A binder to the bacterial RNA-binding protein KhpA has a mixed chemical problem to solve. The site spans helices and β-strands, with hydrophobic side chains lying among acidic and basic ones, so covering the nonpolar surface also means accommodating the charges around it. Here the binder is a nanobody. All structures and outcomes below are computed predictions, and none has been measured in an experiment.

The target sequence is: MEELMRLITSYIVDEPETIDIECNEEPNCQEVTLKVPEIYMGKVIGKNGRIAKAIRLIANVKTNKNSKKVYVNIVSKDG

The starting nanobody is: EVQLVESGGGLVQPGGSLRLSCAASGFTSKFGSMAWFRQAPGKEREGVSGINLYTGETYYADSVKGRFTISSDNAKNTVYLQMNSLRPEDTAVYYCARSEYYSNPLEGPPRYFYWGKGTLVTVSS

Modelled complex:
């Protein structure tokens, strides 16, 4: 999951290495948190949330019968 | 310090209206979300309505769509829930919640929420 989020964010922002990606595995779901510098928050969210919605759709593509629901959280780094 | 203060609860007859307010302080991010949850006696807490503060996107539980309206006044750090056409099954303690995360505040585990103390709404003859 972290590698997928790194790949996706590399197409959205100029400095994808400045985004911190945290992944937590739970029994019934997976949680992914993108900690984004404030200057990139608008790009990651997109107009009317369209980029963030696309990220969530991609993260929830089932690859096998054991694929879990993925919750993608986006937060501003440094406040 | 972080603080959420709800107001506007009370007793109202069926078909009536109430407006709930939630004033937030101590939050610095404009990218967060706010939501209203409710818990009736003997029931699990459920999401009612939410709003993303940056985009203005709104969310509603099916049971309140068309009757409830969420709005924000970002200059006052306040979110409102206008409740119209109230029914006895709307009786609950209503909680304001705020997250610093951009997400759908009514979906997924709400573990990053700061919670208010709640305000009681009673819909009864």

Residues are numbered sequentially along each chain, without an antibody scheme. The nanobody uses all three binding loops: CDR1 lies near target E38 and M41, CDR2 near I45 and K53, and CDR3 reaches across to the strands. Each mutant is made from, and compared with, the best design so far, called the incumbent.

The first mutant is F31Y/N104Y/R111L. In CDR1, F31 rests against target E38, M41, I45 and S76. In CDR3, N104 has no stable partner, while R111 forms a salt bridge with target E31. The mutant ranks far worse and has no reliably predicted binding mode. Losing the salt bridge is a plausible cause, but the three mutations cannot be separated.

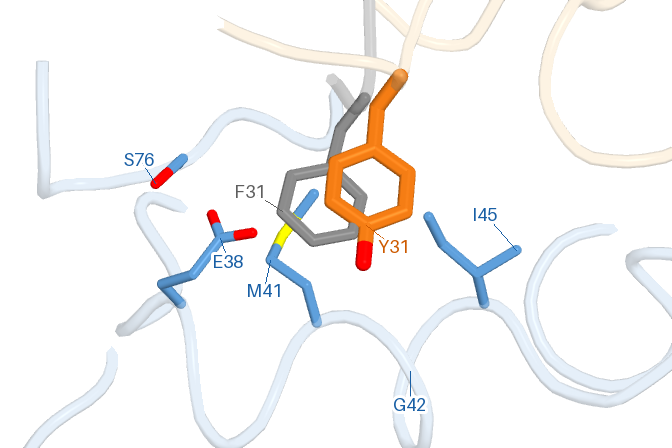
F31Y near target E38, M41 and I45, with the old side chain gray, the new one orange and target residues blue. Each close-up shows one of several predicted models, with close polar atoms joined by dashes; the text goes by what most predictions agree on, which may be fewer bonds.

S29N/S103G/N104Y alters three lightly engaged positions. S29 grazes target S76 and G79, S103 grazes R56, V72 and N73, and N104 is unpartnered. This mutant ranks better and becomes the incumbent. N29 makes no lasting contact, but the G103 backbone hydrogen-bonds to target R56. Y104 lies against R56, Y71 and V72, hydrogen-bonding to R56 and the V72 backbone. Elsewhere, binder T55 and E107 meet target N48 and Y71, respectively. Glycine may let the loop settle where tyrosine can use both ring and hydroxyl.

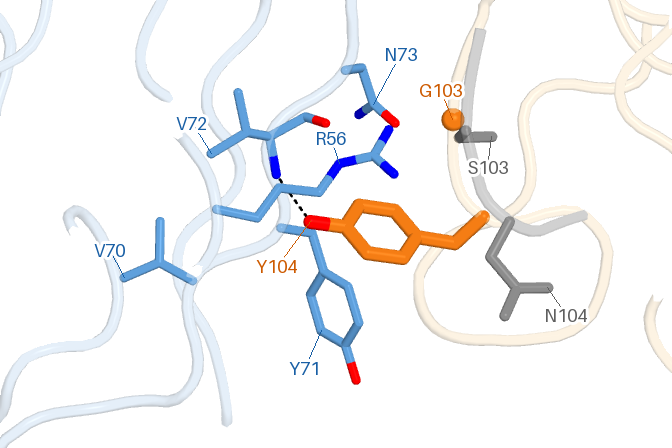
N104Y and S103G beside target R56, Y71 and V72.

F31D/Y102A replaces two aromatics. F31 touches target E38 and M41, while Y102 contacts I45, A52, R56 and I74, its backbone hydrogen-bonding to R56 and the I74 backbone. The pair is predicted to be very harmful, and no dependable complex emerges. Alanine probably uncovers hydrophobic surface, and aspartate may repel E38.

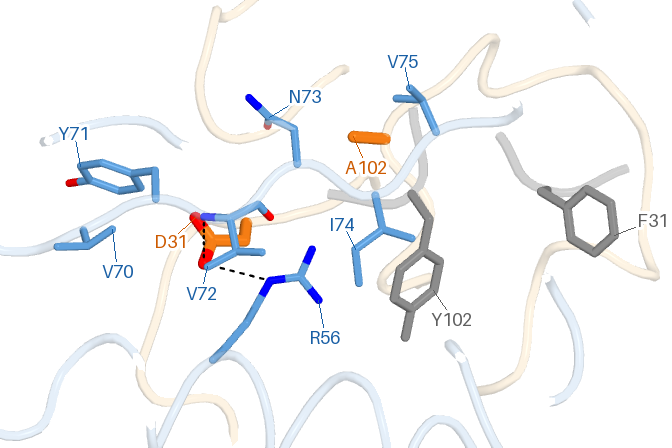
Y102A and F31D, with target R56 and V70 through V75.

In Y104N/R111E, the residues replaced are the tyrosine against target R56, Y71 and V72 and the arginine paired with target E31. The result ranks far worse, its position on the target uncertain. Asparagine likely cannot replace the ring, and the charge reversal would put like charges together.

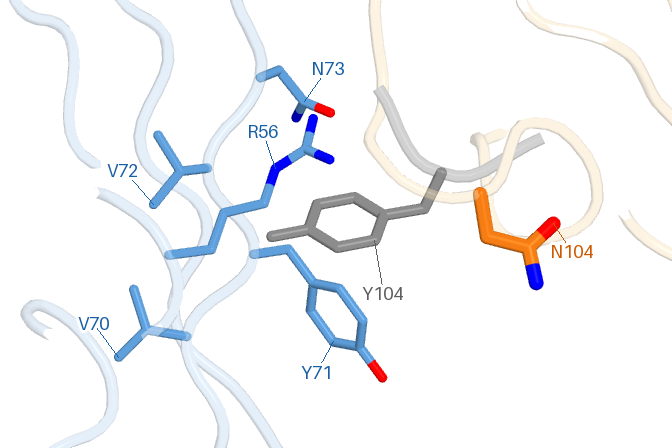
Y104N overlaid on the incumbent's pose, near target R56, Y71 and V72.

Y101V/P109Y changes CDR3 where it covers the strands, with Y101 on target T33, N73 and V75, and P109 on C29, E31 and Y71. It ranks far worse. V101 retains N73 and V75, but Y109 finds no stable partner, and binder Y102 stops packing against R56. A new salt bridge from binder E107 to target K69 evidently does not compensate. The bulky ring may fit poorly at 109.

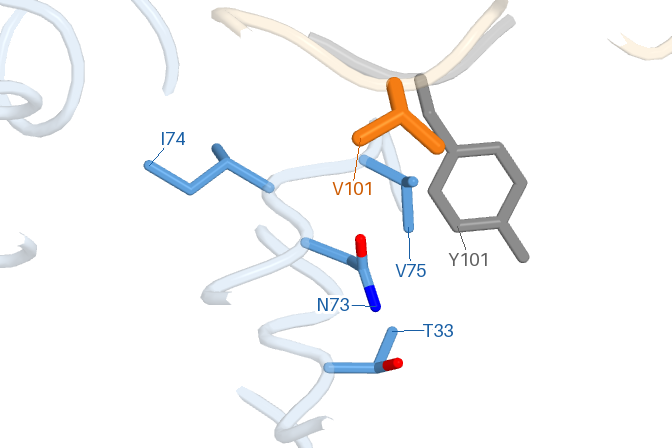
Y101V beside target T33, N73 and V75.

Next comes N29R/Y104N/R111Q. N29 is free of lasting contacts, Y104 engages target R56, Y71 and V72, and R111 pairs with E31. The combination is predicted to be strongly harmful, leaving no trustworthy binding geometry. Even without a charge reversal, giving up both ring and salt bridge appears costly.

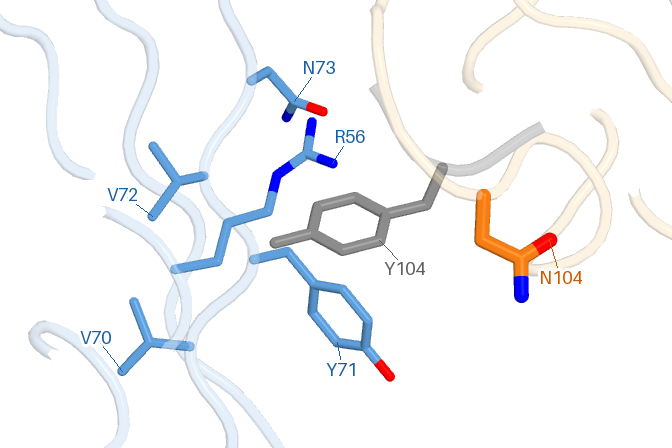
Y104N superimposed on the incumbent's pose, with target R56 and V70 through N73.

Y54F/E57S falls in CDR2, where Y54 leans on target G42 and I45 and E57 forms a salt bridge with K53. The mutant ranks far worse and cannot be placed with confidence. The missing charge is the readier explanation, although the tyrosine hydroxyl may also matter.

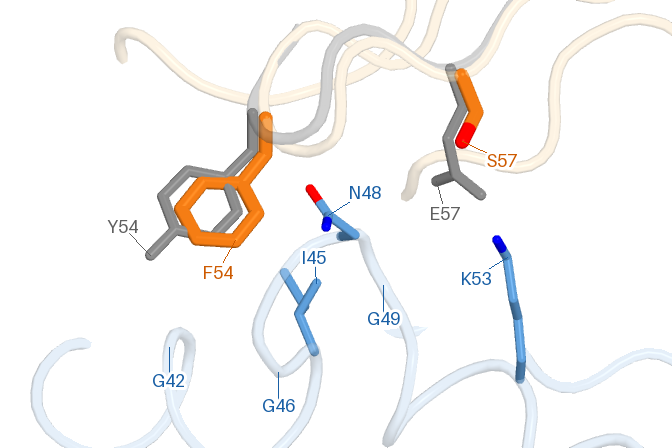
Y54F and E57S overlaid on the incumbent's pose, near target G42, I45 and K53.

In CDR1, T28E/F31I replaces an unengaged threonine and the ring touching target E38 and M41. These mutations are predicted to be very harmful, with no well-defined complex. Branched isoleucine may be a poor substitute for a flat ring, though the added charge could contribute.

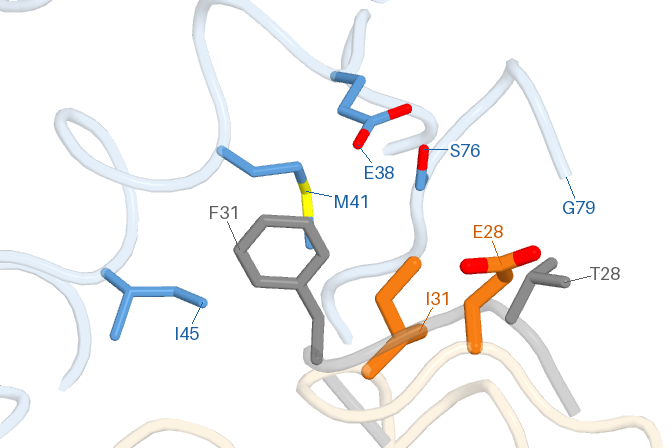
F31I and T28E on the incumbent's pose, with target E38, M41 and S76.

N29Y/Y102Q adds a ring at an unpartnered position and removes the one contacting target I45, A52, R56 and I74. It ranks far worse, and its placement is unreliable. Polar glutamine presumably suits that largely hydrophobic patch poorly.

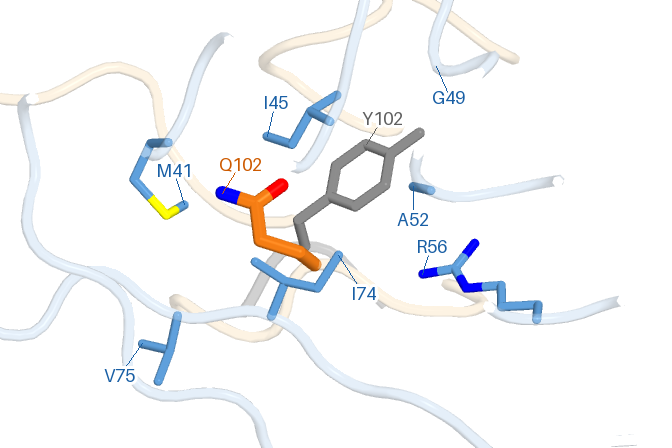
Y102Q overlaid on the incumbent's pose, among target I45, A52, R56 and I74.

E57W/G103D/Y104D alters the partner of target K53 and two residues that hydrogen-bond to R56. The predicted harm is large, and no convincing complex forms. Aspartates might seem suited to an arginine, but any attraction is apparently outweighed by losing the ring, glycine's flexibility or the K53 salt bridge.

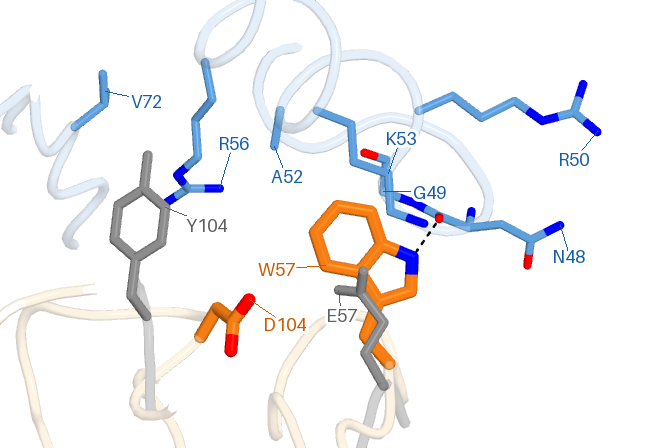
Y104D and E57W, with target K53, R56 and V72.

F31Y/P109K adds a hydroxyl to the ring on target E38 and M41 and replaces the proline on C29, E31 and Y71. The pair is predicted to be helpful and is carried forward. Y31 hydrogen-bonds to E38 while touching M41 and S76. K109 lies along Y71 and takes over the E31 salt bridge from binder R111. Binder E107 gains bonds to target K69 and Y71, and P110 replaces Y101 against N73. Both mutations seem to add polar pairing while preserving packing. With F31Y and N104Y now accepted, R111L looks the likeliest liability in the first mutant.

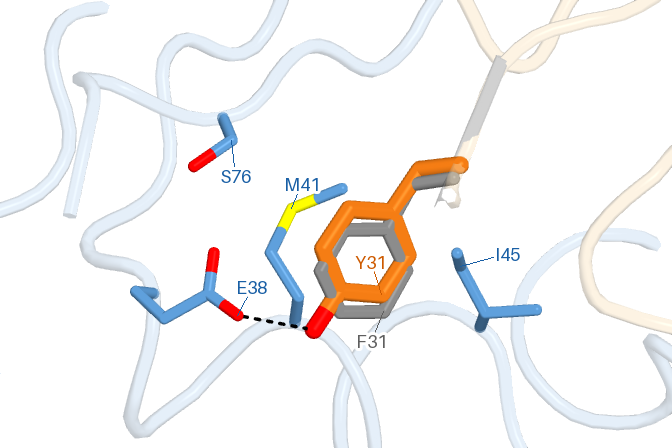
F31Y beside target E38, M41, I45 and S76.

G32A/Y101A changes a CDR1 glycine with no lasting contact and the tyrosine now on target T33 and V75. It ranks better and becomes the incumbent. A32 remains unengaged, and A101 only brushes I74 and V75. The contacts do not explain the gain, but the ring at 101 is evidently dispensable here.

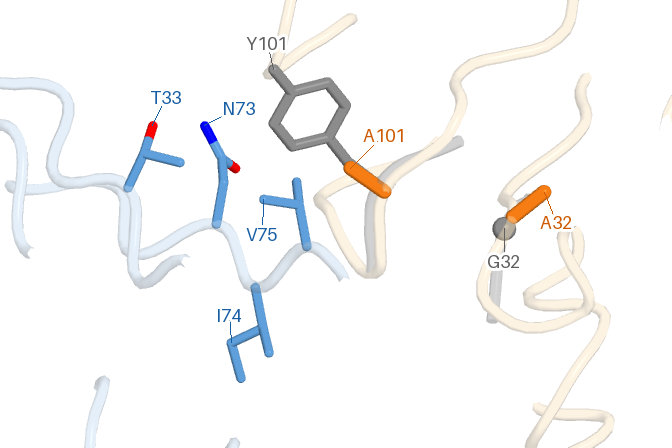
Y101A and G32A, with target T33, I74 and V75.

E57N/Y104E removes the charge paired with target K53 and puts one in place of the ring on R56, Y71 and V72. The mutant ranks far worse. N57 hydrogen-bonds to the target N48 backbone and E104 forms a salt bridge with R56, but binder G103 loses its bond to R56 and E107 leaves Y71. The new pairings seem a poor trade for the old network.

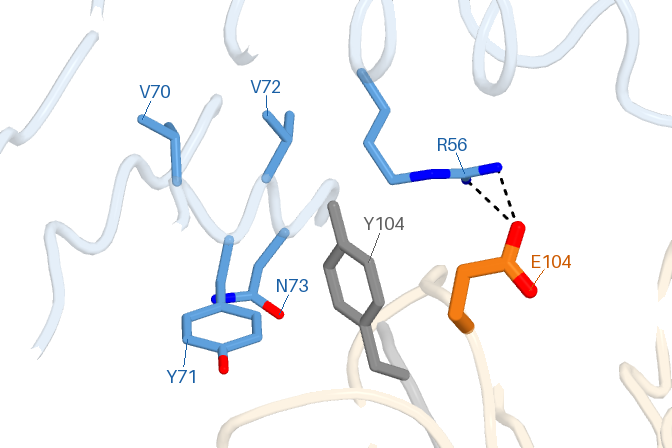
Y104E near target R56, Y71 and V72.

Y31F/Y104N restores two starting residues, replacing tyrosines that hydrogen-bond to target E38 and R56, respectively. The reversion is predicted to be very harmful. F31 keeps most of its packing without the hydrogen bond, whereas N104 disengages and neighbouring Y102 and G103 lose contacts with R56. Binder R111 regains E31, among other new contacts, to no avail. The pattern suggests that Y104 also steadies the surrounding loop.

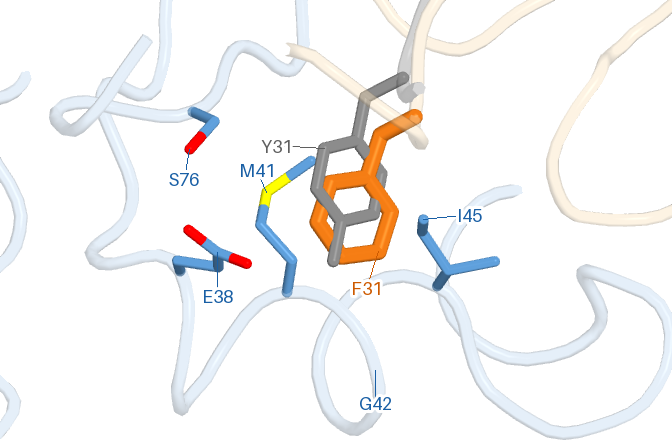
Y31F beside target E38, M41 and I45.

Y102K/G103S replaces the ring on target I45, A52 and I74 and the adjacent glycine, both of which bond to R56 through their backbones. It ranks far worse, with no reliable binding mode. Lysine would bring positive charge to a nonpolar patch beside R56, and serine may restrict the loop.

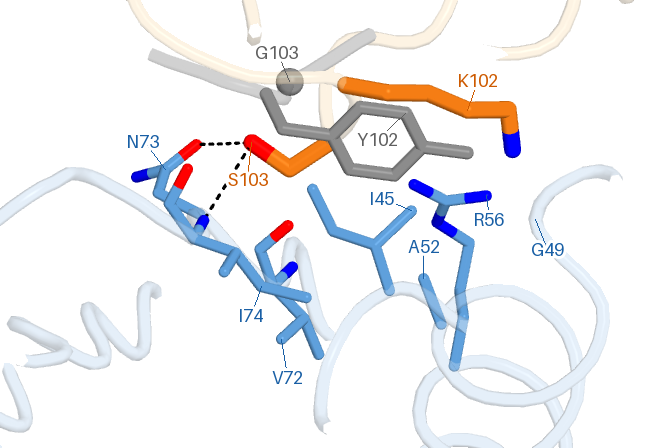
Y102K and G103S among target I45, A52, R56 and I74.

In T55V/G103K, the original threonine touches target N48 and the glycine backbone bonds to R56. The pair is predicted to be strongly harmful. V55 still meets N48, but K103 merely grazes N73, and binder Y102, Y104 and E107 lose hydrogen bonds to R56, V72 and Y71, respectively. Because the losses cluster in CDR3, G103K is the likelier cause.

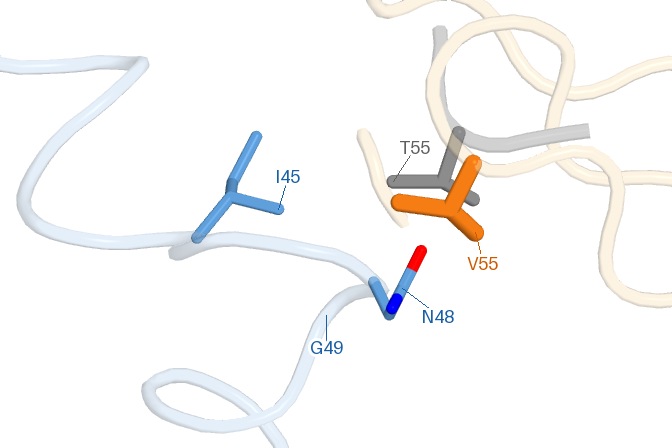
T55V near target I45, N48 and G49.

Y31R/Y102Q/G103S changes the tyrosine bonded to target E38, the ring on I45, A52 and I74, and the glycine bonded to R56. It ranks far worse and yields no confident placement. Arginine could in principle pair with E38, but probably cannot offset the loss of both rings and the glycine.

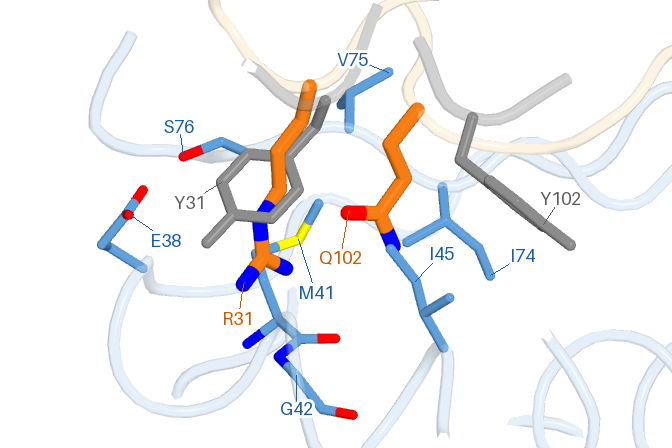
Y102Q and Y31R overlaid on the incumbent's pose, with target E38, M41, I45 and I74.

The best design is therefore S29N/F31Y/G32A/Y101A/S103G/N104Y/P109K. It ranks far better than the starting nanobody, and its interface is predicted with confidence.

Its sequence is: EVQLVESGGGLVQPGGSLRLSCAASGFTNKYASMAWFRQAPGKEREGVSGINLYTGETYYADSVKGRFTISSDNAKNTVYLQMNSLRPEDTAVYYCARSEAYGYPLEGKPRYFYWGKGTLVTVSS

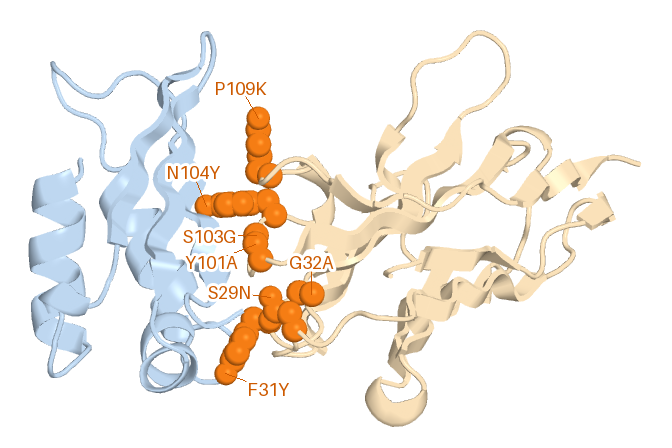
The final complex, with the target pale blue, the binder pale orange and side chains that differ from the start as orange spheres.

Against KhpA, the predictions favor an interface centred on binder residues 102 to 104. Tyrosine at 102 covers target I45, A52 and I74 and pairs with the I74 backbone, glycine at 103 offers its backbone to R56, and tyrosine at 104 spans R56, Y71 and V72. Around this core, they favor an aromatic at 31, with tyrosine able to bond to target E38, and retention of Y54 against I45. They also favor complementary charges: an acid at 57 for target K53, and a base at 109 or 111 for target E31. Position 101 can be small.

The predictions disfavor trading the rings at 31, 102 or 104 for small, charged or amide side chains, enlarging G103, and leaving target K53 or E31 unpaired. Since every mutant carries several mutations, these preferences are inferred from recurring patterns, and no single residue's contribution is isolated.